# Mutating a minibinder against a Mumia polyketide cyclase

The target is a polyketide cyclase from Mumia, or possibly one domain of it.

Target sequence: MVAVSRTFTVDTPLPIVFAYLSDFTTTEQWDPGTVETTRLSGDGGVGTRYRNVSKFLGKSVELTYETTRLEPQAVFEVTGRNDSVTTQDHMVFAAVGEGTQVSYTADFAFHGVVGKIPDAVLRIPLERLAEKTVRTMRGTLDAL

Starting binder sequence: DDDDDDDDFEFRFNGDDGDRERILEALIDLLQELIYMAMAGKLSPEEQEVVIRAAQMVLEYLNN

Predicted structure:
């Protein structure tokens, strides 16, 4: 299992940032590669489930996500899975002046051959992915 | 004029760090794409072999 983390700030107020990111369907706007994220069940609280479809190099990645923590304006956490990977995306929010600090941690547990890659090697491309995601996410949040 | 204060950009015959860095970057790019493909589902047997070989080469370059 490999974890990558980023902490960043945006000028957008905390209530707006939290309401936006805690609606996981917004990954269509900020998560690179996501084609579709649809709520399958739930009201947005813990236990809410989503279908996420991403495309990369002509292949579709589909995961089912479930919200595992939601603390208003403080914490949002989802766990995603398919046959190949289990992920956990954990976000912590704090007010900074009139803006927001977001601490985003993504954990990846790959099944099969990718799971056999040493963590030190696997971390390198995952850190690159995290950097790209944060760049897009910041841009989207600042535009709210 | 990029690294101007390095008047001589020496390419030493053995130990060319530029080639090593270029190879490492290409391998990391390849691994990144393979991880995306793995997230899409099970890799083909050929793709699994490429993942293992690329990861081994990256590990060797990091340890050297």
């Amino acid at each position: 299992m490999v974890a990558v983390s980023r902490t960043f700030t945006v000028d957008t107020p905390l209530p707006i940032v939290f309401a936006y990111l805690s609606d996981f369907t917004t990954t269509e706007q900020w998560d690179p590669g996501t084609v579709e994220t649809t709520r399958l069940s739930g009201d947005g609280g813990v236990g809410t489930r989503y279908r996420n479809v991403s495309k990369f190099l002509g292949k579709s990645v589909e995961l089912t996500y479930e919200t595992t923590r939601l603390e208003p304006q403080a914490v949002f956490e989802v766990t995603g899975r398919n046959d190949s990977v289990t992920t956990q995306d954990h976000m912590v929010f704090a007010a900074v002046g009139e803006g927001t600090q977001v601490s985003y941690t993504a954990d990846f547990a790959f099944h099969g051959v990718v799971g056999k890659i040493p963590d030190a090697v696997l971390r390198i491309p995952l850190e690159r992915l995290a950097e790209k995601t944060v760049r897009t996410m910041r841009g989207t949040l600042d535009a709210l | 004029d990029d690294d101007d204060d390095d008047d001589d950009f020496e390419f030493r015959f053995n130990g060319d760090d530029g080639d090593r860095e270029r190879i490492l970057e290409a391998l990391i790019d390849l691994l990144q794409e393979l991880i995306y493909m793995a997230m899409a589902g099970k890799l083909s047997p050929e793709e699994q072999e490429v993942v293992i070989r690329a990861a081994q080469m990256v590990l060797e370059y990091l340890n050297n």

Every structure and outcome here comes from computation, and none was measured by experiment.

Round 1. The mutation is Leu31Ile, in the binder's second helix, where the leucine only grazes the target's Ile117, Val121 and Pro125. Predicted binding improves greatly, and the variant becomes the incumbent. Ile31 still brushes Ile117 and Val121, while binder residues Ile35, Tyr36 and Ala40 lose contact with the target's Pro125, Leu129 and Val61, respectively. These contacts don't explain the gain.

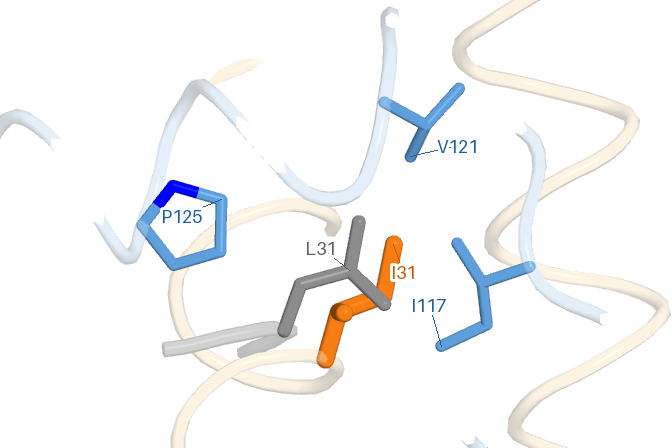
Leu31Ile beside the target's Ile117, Val121 and Pro125, with the old side chain gray, the new one orange and target residues blue. Only one of the repeated predictions is pictured each time, with dashes for its possible hydrogen bonds; the text goes by what most predictions agree on, which may be fewer bonds.

Round 2. Ile28Leu, Asp29Asn, Leu43Lys and Leu59Gln arrive together. Ile28 rests against the target's Ile124 and Arg128, Asp29 forms a salt bridge with Arg128, Leu43 skims Val113, and Leu59 lies on Pro118 and Val121. The set leaves the predicted hold much looser, and the incumbent stays. No reliable pose emerges. Removing a charge pair while putting polar groups beside greasy surface could be costly, but no single mutation can be blamed.

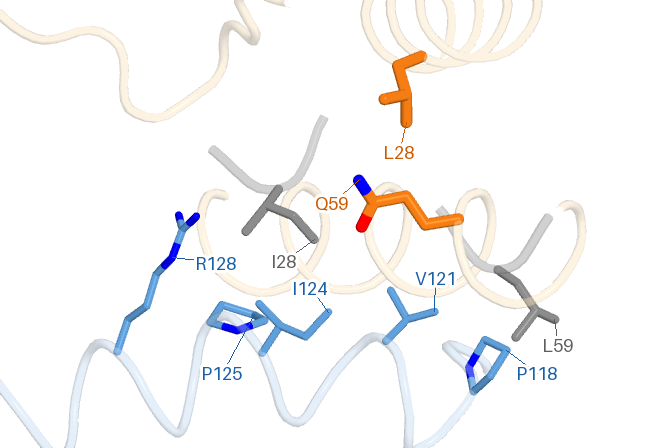
Ile28Leu and Leu59Gln, overlaid on the earlier design's pose, with the target's Pro118, Val121, Ile124, Pro125 and Arg128.

Round 3. This round combines Asp29Asn, Gln32His, Ala40Leu and Val51Leu. The old residues meet the target's Arg128, Pro125, Lys59 and Ile117, respectively. Afterward the predicted affinity is far lower, so all are discarded. His32 keeps Pro125, Leu40 adds Val61 and Leu51 adds Val113, but Asn29 finds no steady partner. The binder's Ile35 trades Phe110 for Ile117, and its Ala38 and Met39 lose backbone hydrogen bonds to Ser84 and Asn82. That suggests the end of the second helix has been unseated.

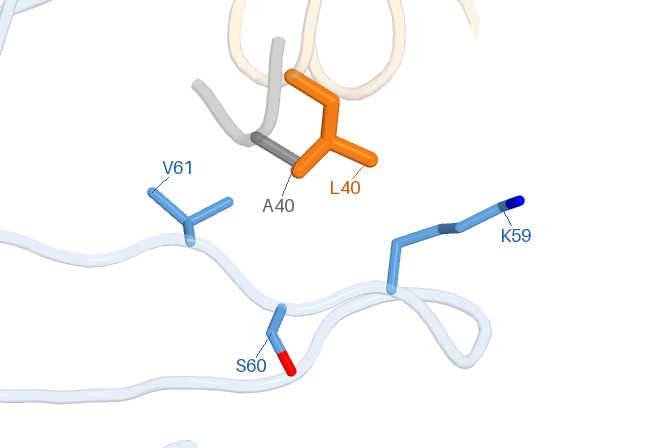
Ala40Leu next to the target's Lys59, Ser60 and Val61.

Round 4. Ala38Ile changes a residue near the end of the second helix whose backbone hydrogen-bonds to the target's Ser84. Relative to the incumbent, it sharply weakens the predicted association and is dropped. The complex can't be modelled with confidence. Isoleucine branches right next to the backbone, and that bulk may be hard to fit where the helix comes so close to the target.

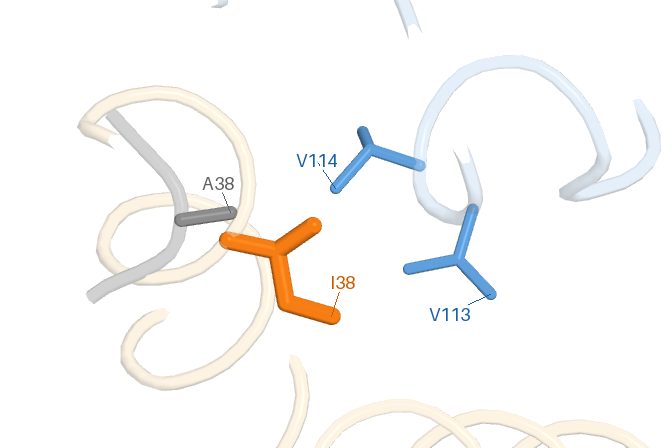
Ala38Ile, overlaid on the earlier design's pose, near the target's Val113 and Val114.

Round 5. Val51Ala trims a side chain in the third helix that leans on the target's Ile117. Judged against the incumbent, the variant's predicted hold is much looser, and valine stays. Again there is no dependable pose. Alanine may be too small to fill this hydrophobic spot, whether against the target or between the binder's own helices.

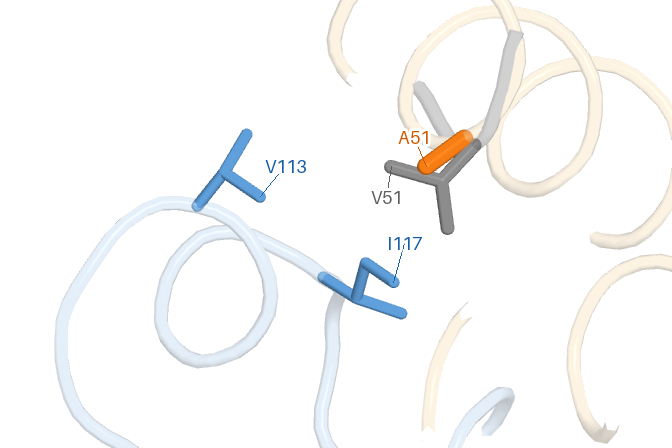
Val51Ala with the target's Val113 and Ile117.

Round 6. Gln32Ala comes with Ala38Glu. Gln32 sits against the target's Pro125, and Ala38 makes the backbone bond to Ser84. Predicted binding moves upward, and both mutations join the incumbent. Ala32 hardly reaches Pro125. Glu38 keeps the Ser84 bond, touches the target's Gly112 and Val114, and hydrogen-bonds to the backbone of Gly112, Val113 and Val114. A carboxylate suits the exposed backbone amides at the start of a helix, which is a plausible but unisolated reason. The gain comes even though the binder's Asp29 loses its salt bridge and Val51 its contact with Ile117.

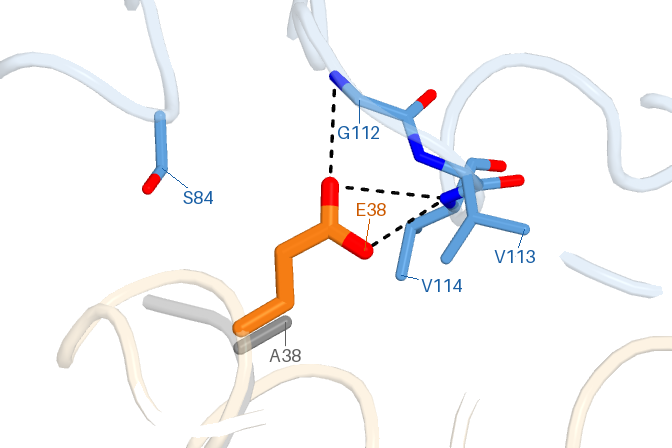
Ala38Glu with the target's Ser84, Gly112, Val113 and Val114.

Round 7. Next are Tyr36Phe and Val51Leu. Tyr36 contacts the target's Phe56, while Val51 now only brushes Val113 and Ile117. Predicted binding improves, and the pair is carried forward. Phe36 spreads across the target's Ser54, Lys55, Phe56, Lys59 and Val61, and Leu51 restores contact with Ile117, though Glu38 lets go of Gly112 and Val113. Without a hydroxyl to bury, the ring may settle better against the strands, but the longer leucine could contribute too.

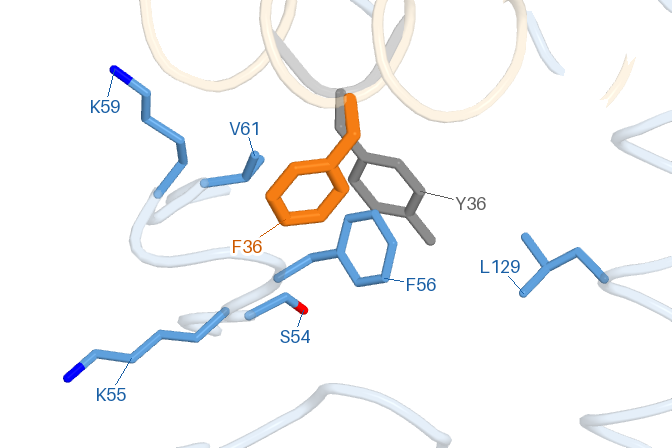
Tyr36Phe among the target's Ser54, Lys55, Phe56, Lys59, Val61 and Leu129.

Round 8. Gln48Glu and Leu59Tyr both fall in the third helix, where Gln48 touches the target's Val113 and Leu59 touches Val121. They leave the predicted hold about as it was, and the incumbent stands. Glu48 keeps Val113, and Tyr59 covers Pro118 as well as Val121. Glutamate is nearly the same shape as glutamine, so it can probably offer valine the same surface.

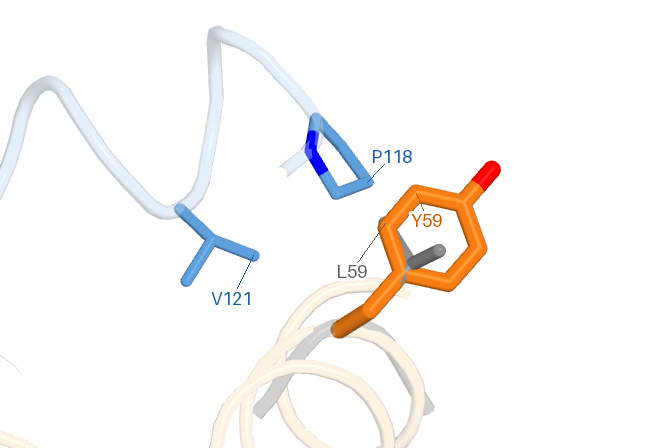
Leu59Tyr beside the target's Pro118 and Val121.

Round 9. Leu59Tyr is now tried alone, replacing the leucine that rests on the target's Val121. Predicted affinity is about the same, so leucine stays. The ring again reaches Pro118. Aromatic rings often stack well on proline, but this extra contact brings no clear benefit. Comparison with the previous round implies that Gln48Glu is roughly neutral too.

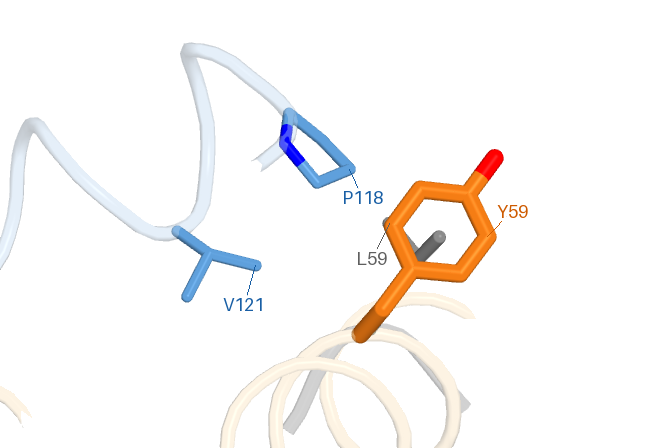
Leu59Tyr as a single mutation, with the target's Pro118 and Val121.

Round 10. Asn14Asp is paired with Glu33Arg. Asn14, in the first helix, has no lasting contact with the target, and Glu33 lies against the target's Leu57. The pair scarcely alters the predicted association and is not kept. Asp14 stays clear of the interface, and Arg33 touches Phe56 instead of Leu57. The binder's Ile28 and Met37 lose Pro125 and Lys59, respectively. Tolerance of a charge reversal suggests that position 33 mainly supplies the nonpolar stem of a long side chain.

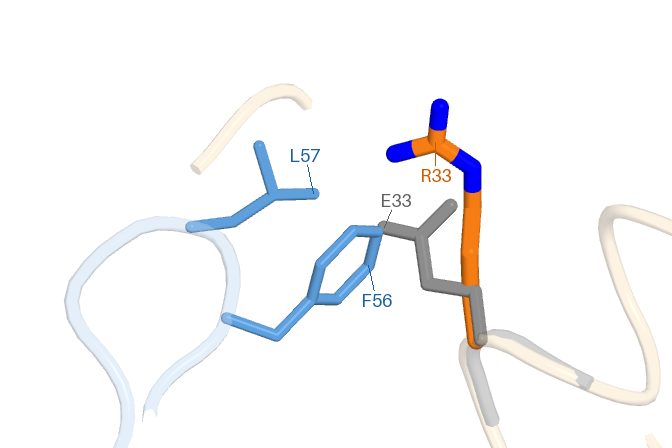
Glu33Arg near the target's Phe56 and Leu57.

Round 11. The mutations are Phe36Leu and Glu38Gln. Phe36 covers the target's strands around Phe56 and Val61, while Glu38 touches Val114 and bonds to Ser84 through the backbone. The variant's predicted hold is looser than the incumbent's, and it is set aside. Gln38 preserves both interactions, but Leu36 reaches only Phe56. The shrunken footprint is the visible suspect, although the lost charge at 38 may also matter.

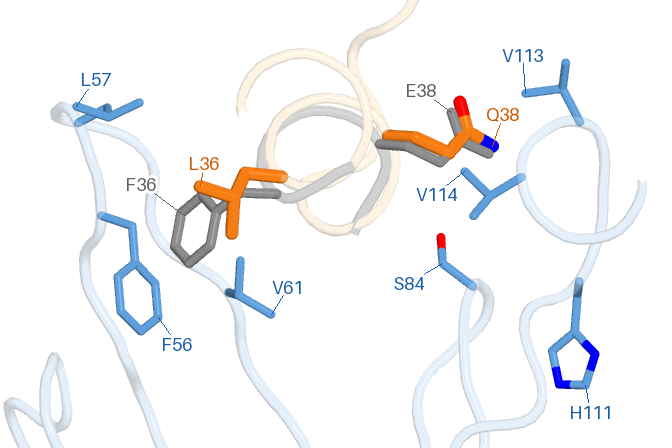
Phe36Leu and Glu38Gln with the target's Phe56, Leu57, Val61, Ser84, His111, Val113 and Val114.

Round 12. Phe36Ser, on its own, removes the ring that spans the target's Ser54, Lys55, Phe56, Lys59 and Val61. Predicted binding moves downward, and phenylalanine is retained. Like leucine, serine keeps only Phe56. This result isolates position 36, and it supports the idea that a broad, nonpolar ring suits these strands.

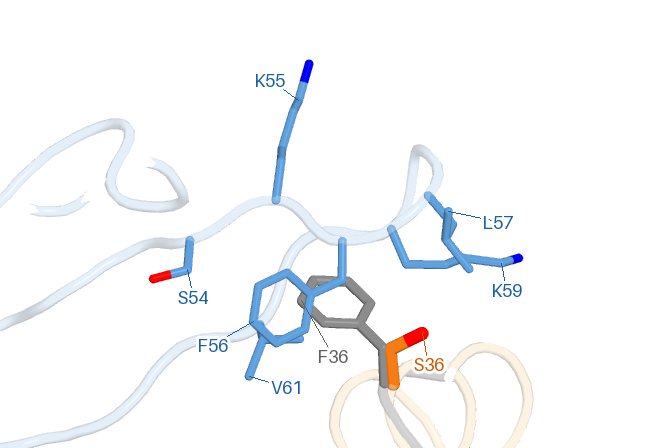
Phe36Ser with the target's Ser54, Lys55, Phe56, Leu57, Lys59 and Val61.

Round 13. Ala55Leu and Leu62Lys alter the third helix, where Ala55 meets the target's Ile117 and Leu62 meets Ala120 and Ile124. Predicted binding suffers badly, and neither is adopted. The variant has no trustworthy placement. Leucine may crowd a gap sized for alanine, and lysine brings charge to a hydrophobic patch. Either could be responsible.

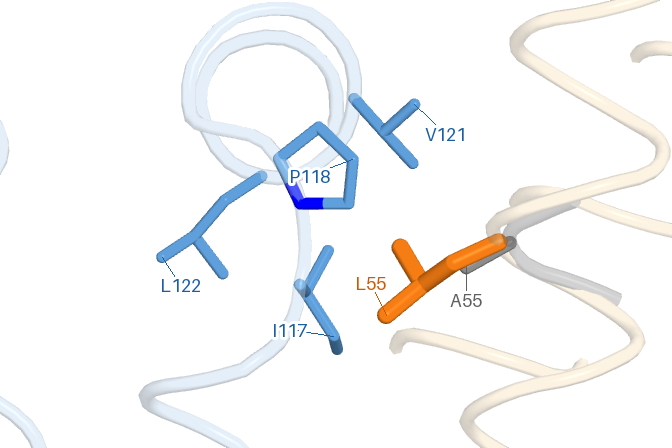
Ala55Leu, overlaid on the earlier design's pose, with the target's Ile117, Pro118, Val121 and Leu122.

Round 14. This round brings Leu24Phe, Glu38Asp, Lys42Glu and Leu59Tyr. Leu24 and the loop residue Lys42 have no steady target partners. Glu38 engages the target's Ser84 and Val114, and Leu59 rests on Val121. The set leaves the predicted hold tighter and becomes the incumbent. Phe24 reaches the target's Ile124, Glu42 forms a salt bridge with its Lys59, Asp38 keeps the glutamate's contacts, and Tyr59 adds Pro118. Since Leu59Tyr was neutral alone, the new hydrophobic contact and charge pair are likelier explanations, though neither is tested separately.

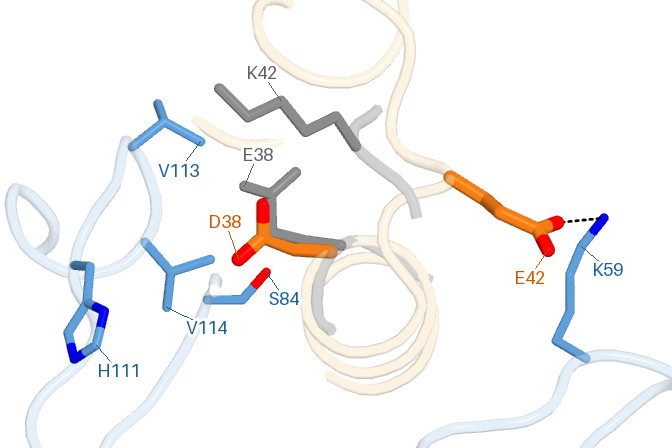
Glu38Asp and Lys42Glu with the target's Lys59, Ser84, His111, Val113 and Val114.

Round 15. Phe24Leu, Ile35Val, Phe36Trp and Leu51Phe resize several hydrophobic residues. Phe24 touches the target's Ile124, Ile35 nestles among Phe110, Val114 and Leu122, Phe36 covers the strands, and Leu51 meets Ile117. Predicted affinity is far lower, and the incumbent remains. Leu24 loses Ile124, Val35 loses Leu122, and Trp36 loses Lys59, while Phe51 adds Val113 and Val114. The smaller residues may fall short and the larger ones fit awkwardly, but their effects can't be separated.

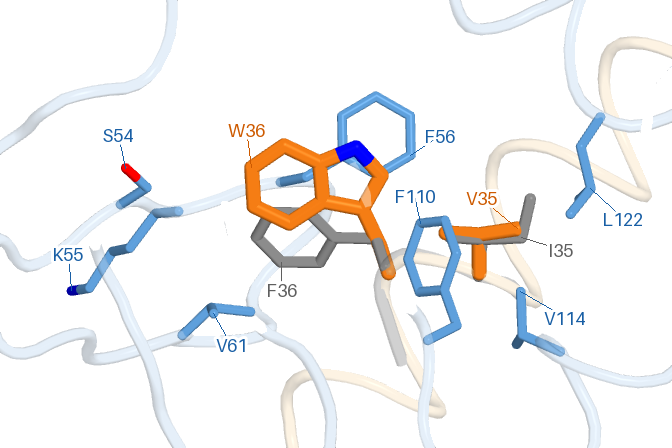
Phe36Trp and Ile35Val with the target's Ser54, Lys55, Phe56, Val61, Phe110, Val114 and Leu122.

Round 16. Phe24Glu, Glu33Met, Ala40Leu and Gly41Tyr are made together. Phe24 lies on the target's Ile124, and Glu33 on Phe56 and Leu57. Ala40 skims Lys59, Ser60 and Val61, and Gly41 skims Ser84. The set greatly weakens the predicted association and is discarded. No convincing pose is found. Bulk at 40 and 41 may obstruct the turn out of the second helix, and glutamate is a poor partner for Ile124.

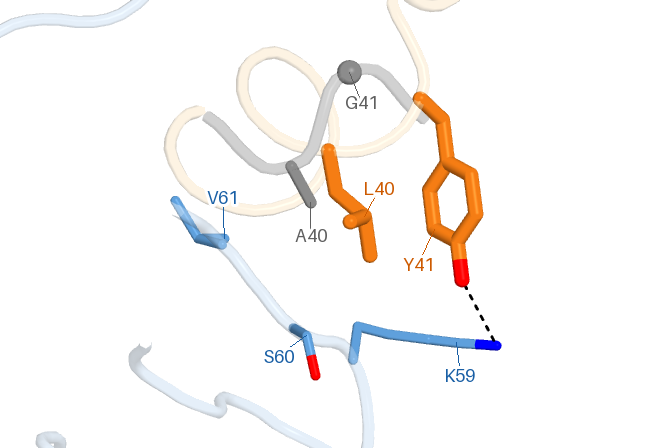
Ala40Leu and Gly41Tyr, overlaid on the earlier design's pose, near the target's Lys59, Ser60 and Val61.

Round 17. Leu51Phe and Leu62Phe put rings on the third helix, where Leu51 touches the target's Ile117 and Leu62 touches Ala120 and Ile124. The variant's predicted hold is much looser, so both leucines stay. Phe51 adds Val114 and Leu122, but the binder's Ile35 loses Val114, and Phe62 makes no steady contact. The ring at 51 may intrude on Ile35's space, though the loss at 62 could matter as much.

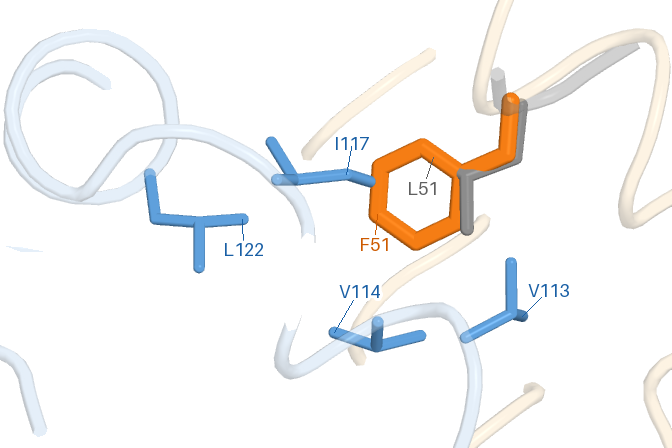
Leu51Phe with the target's Val113, Val114, Ile117 and Leu122.

The best design overall comes from round 14, with a confidently modelled interface and far better predicted binding than the start. It carries Leu24Phe, Leu31Ile, Gln32Ala, Tyr36Phe, Ala38Asp, Lys42Glu, Val51Leu and Leu59Tyr.

Final binder sequence: DDDDDDDDFEFRFNGDDGDRERIFEALIDLIAELIFMDMAGELSPEEQEVLIRAAQMVYEYLNN

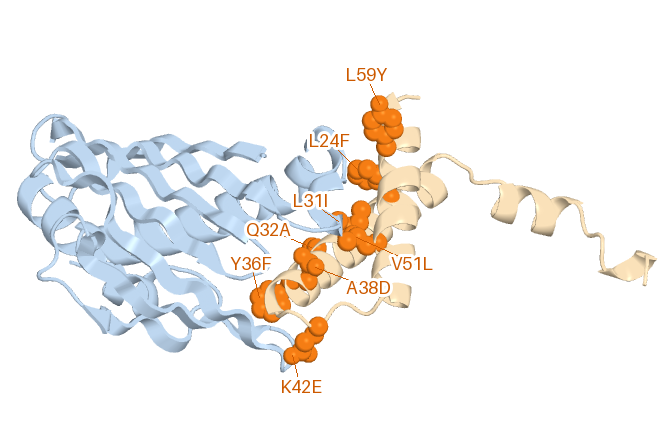
The whole final complex, with the target pale blue, the binder pale orange and side chains that differ from the start as orange spheres.

For this target, the predictions favor well-fitted hydrophobic side chains along the binder's second and third helices. Phe36 covers the target's strands around Phe56, while Ile35 and Met39 meet its Phe110. The target's helical stretch from Val113 to Pro125 is lined by the binder's Phe24, Ile28, Leu51, Ile52, Ala55, Val58 and Leu62, with either leucine or tyrosine at 59. Isoleucine is strongly preferred to leucine at 31, for reasons the contacts don't reveal.

The favored polar features are backbone hydrogen bonds from binder positions 38 and 39 to the target's Ser84 and Asn82, an acidic residue at 38, and salt bridges from Glu25 and Glu42 to the target's Arg128 and Lys59. Positions 14, 33 and 48 appear tolerant of charge changes.

The clearest things to avoid are isoleucine at 38, alanine at 51 and serine at 36, each predicted to weaken binding on its own. Combined mutations also argue, less firmly, against leucine or tryptophan at 36, extra bulk at 40, 41 and 55, phenylalanine at 51 or 62, and charge at 24 or 62.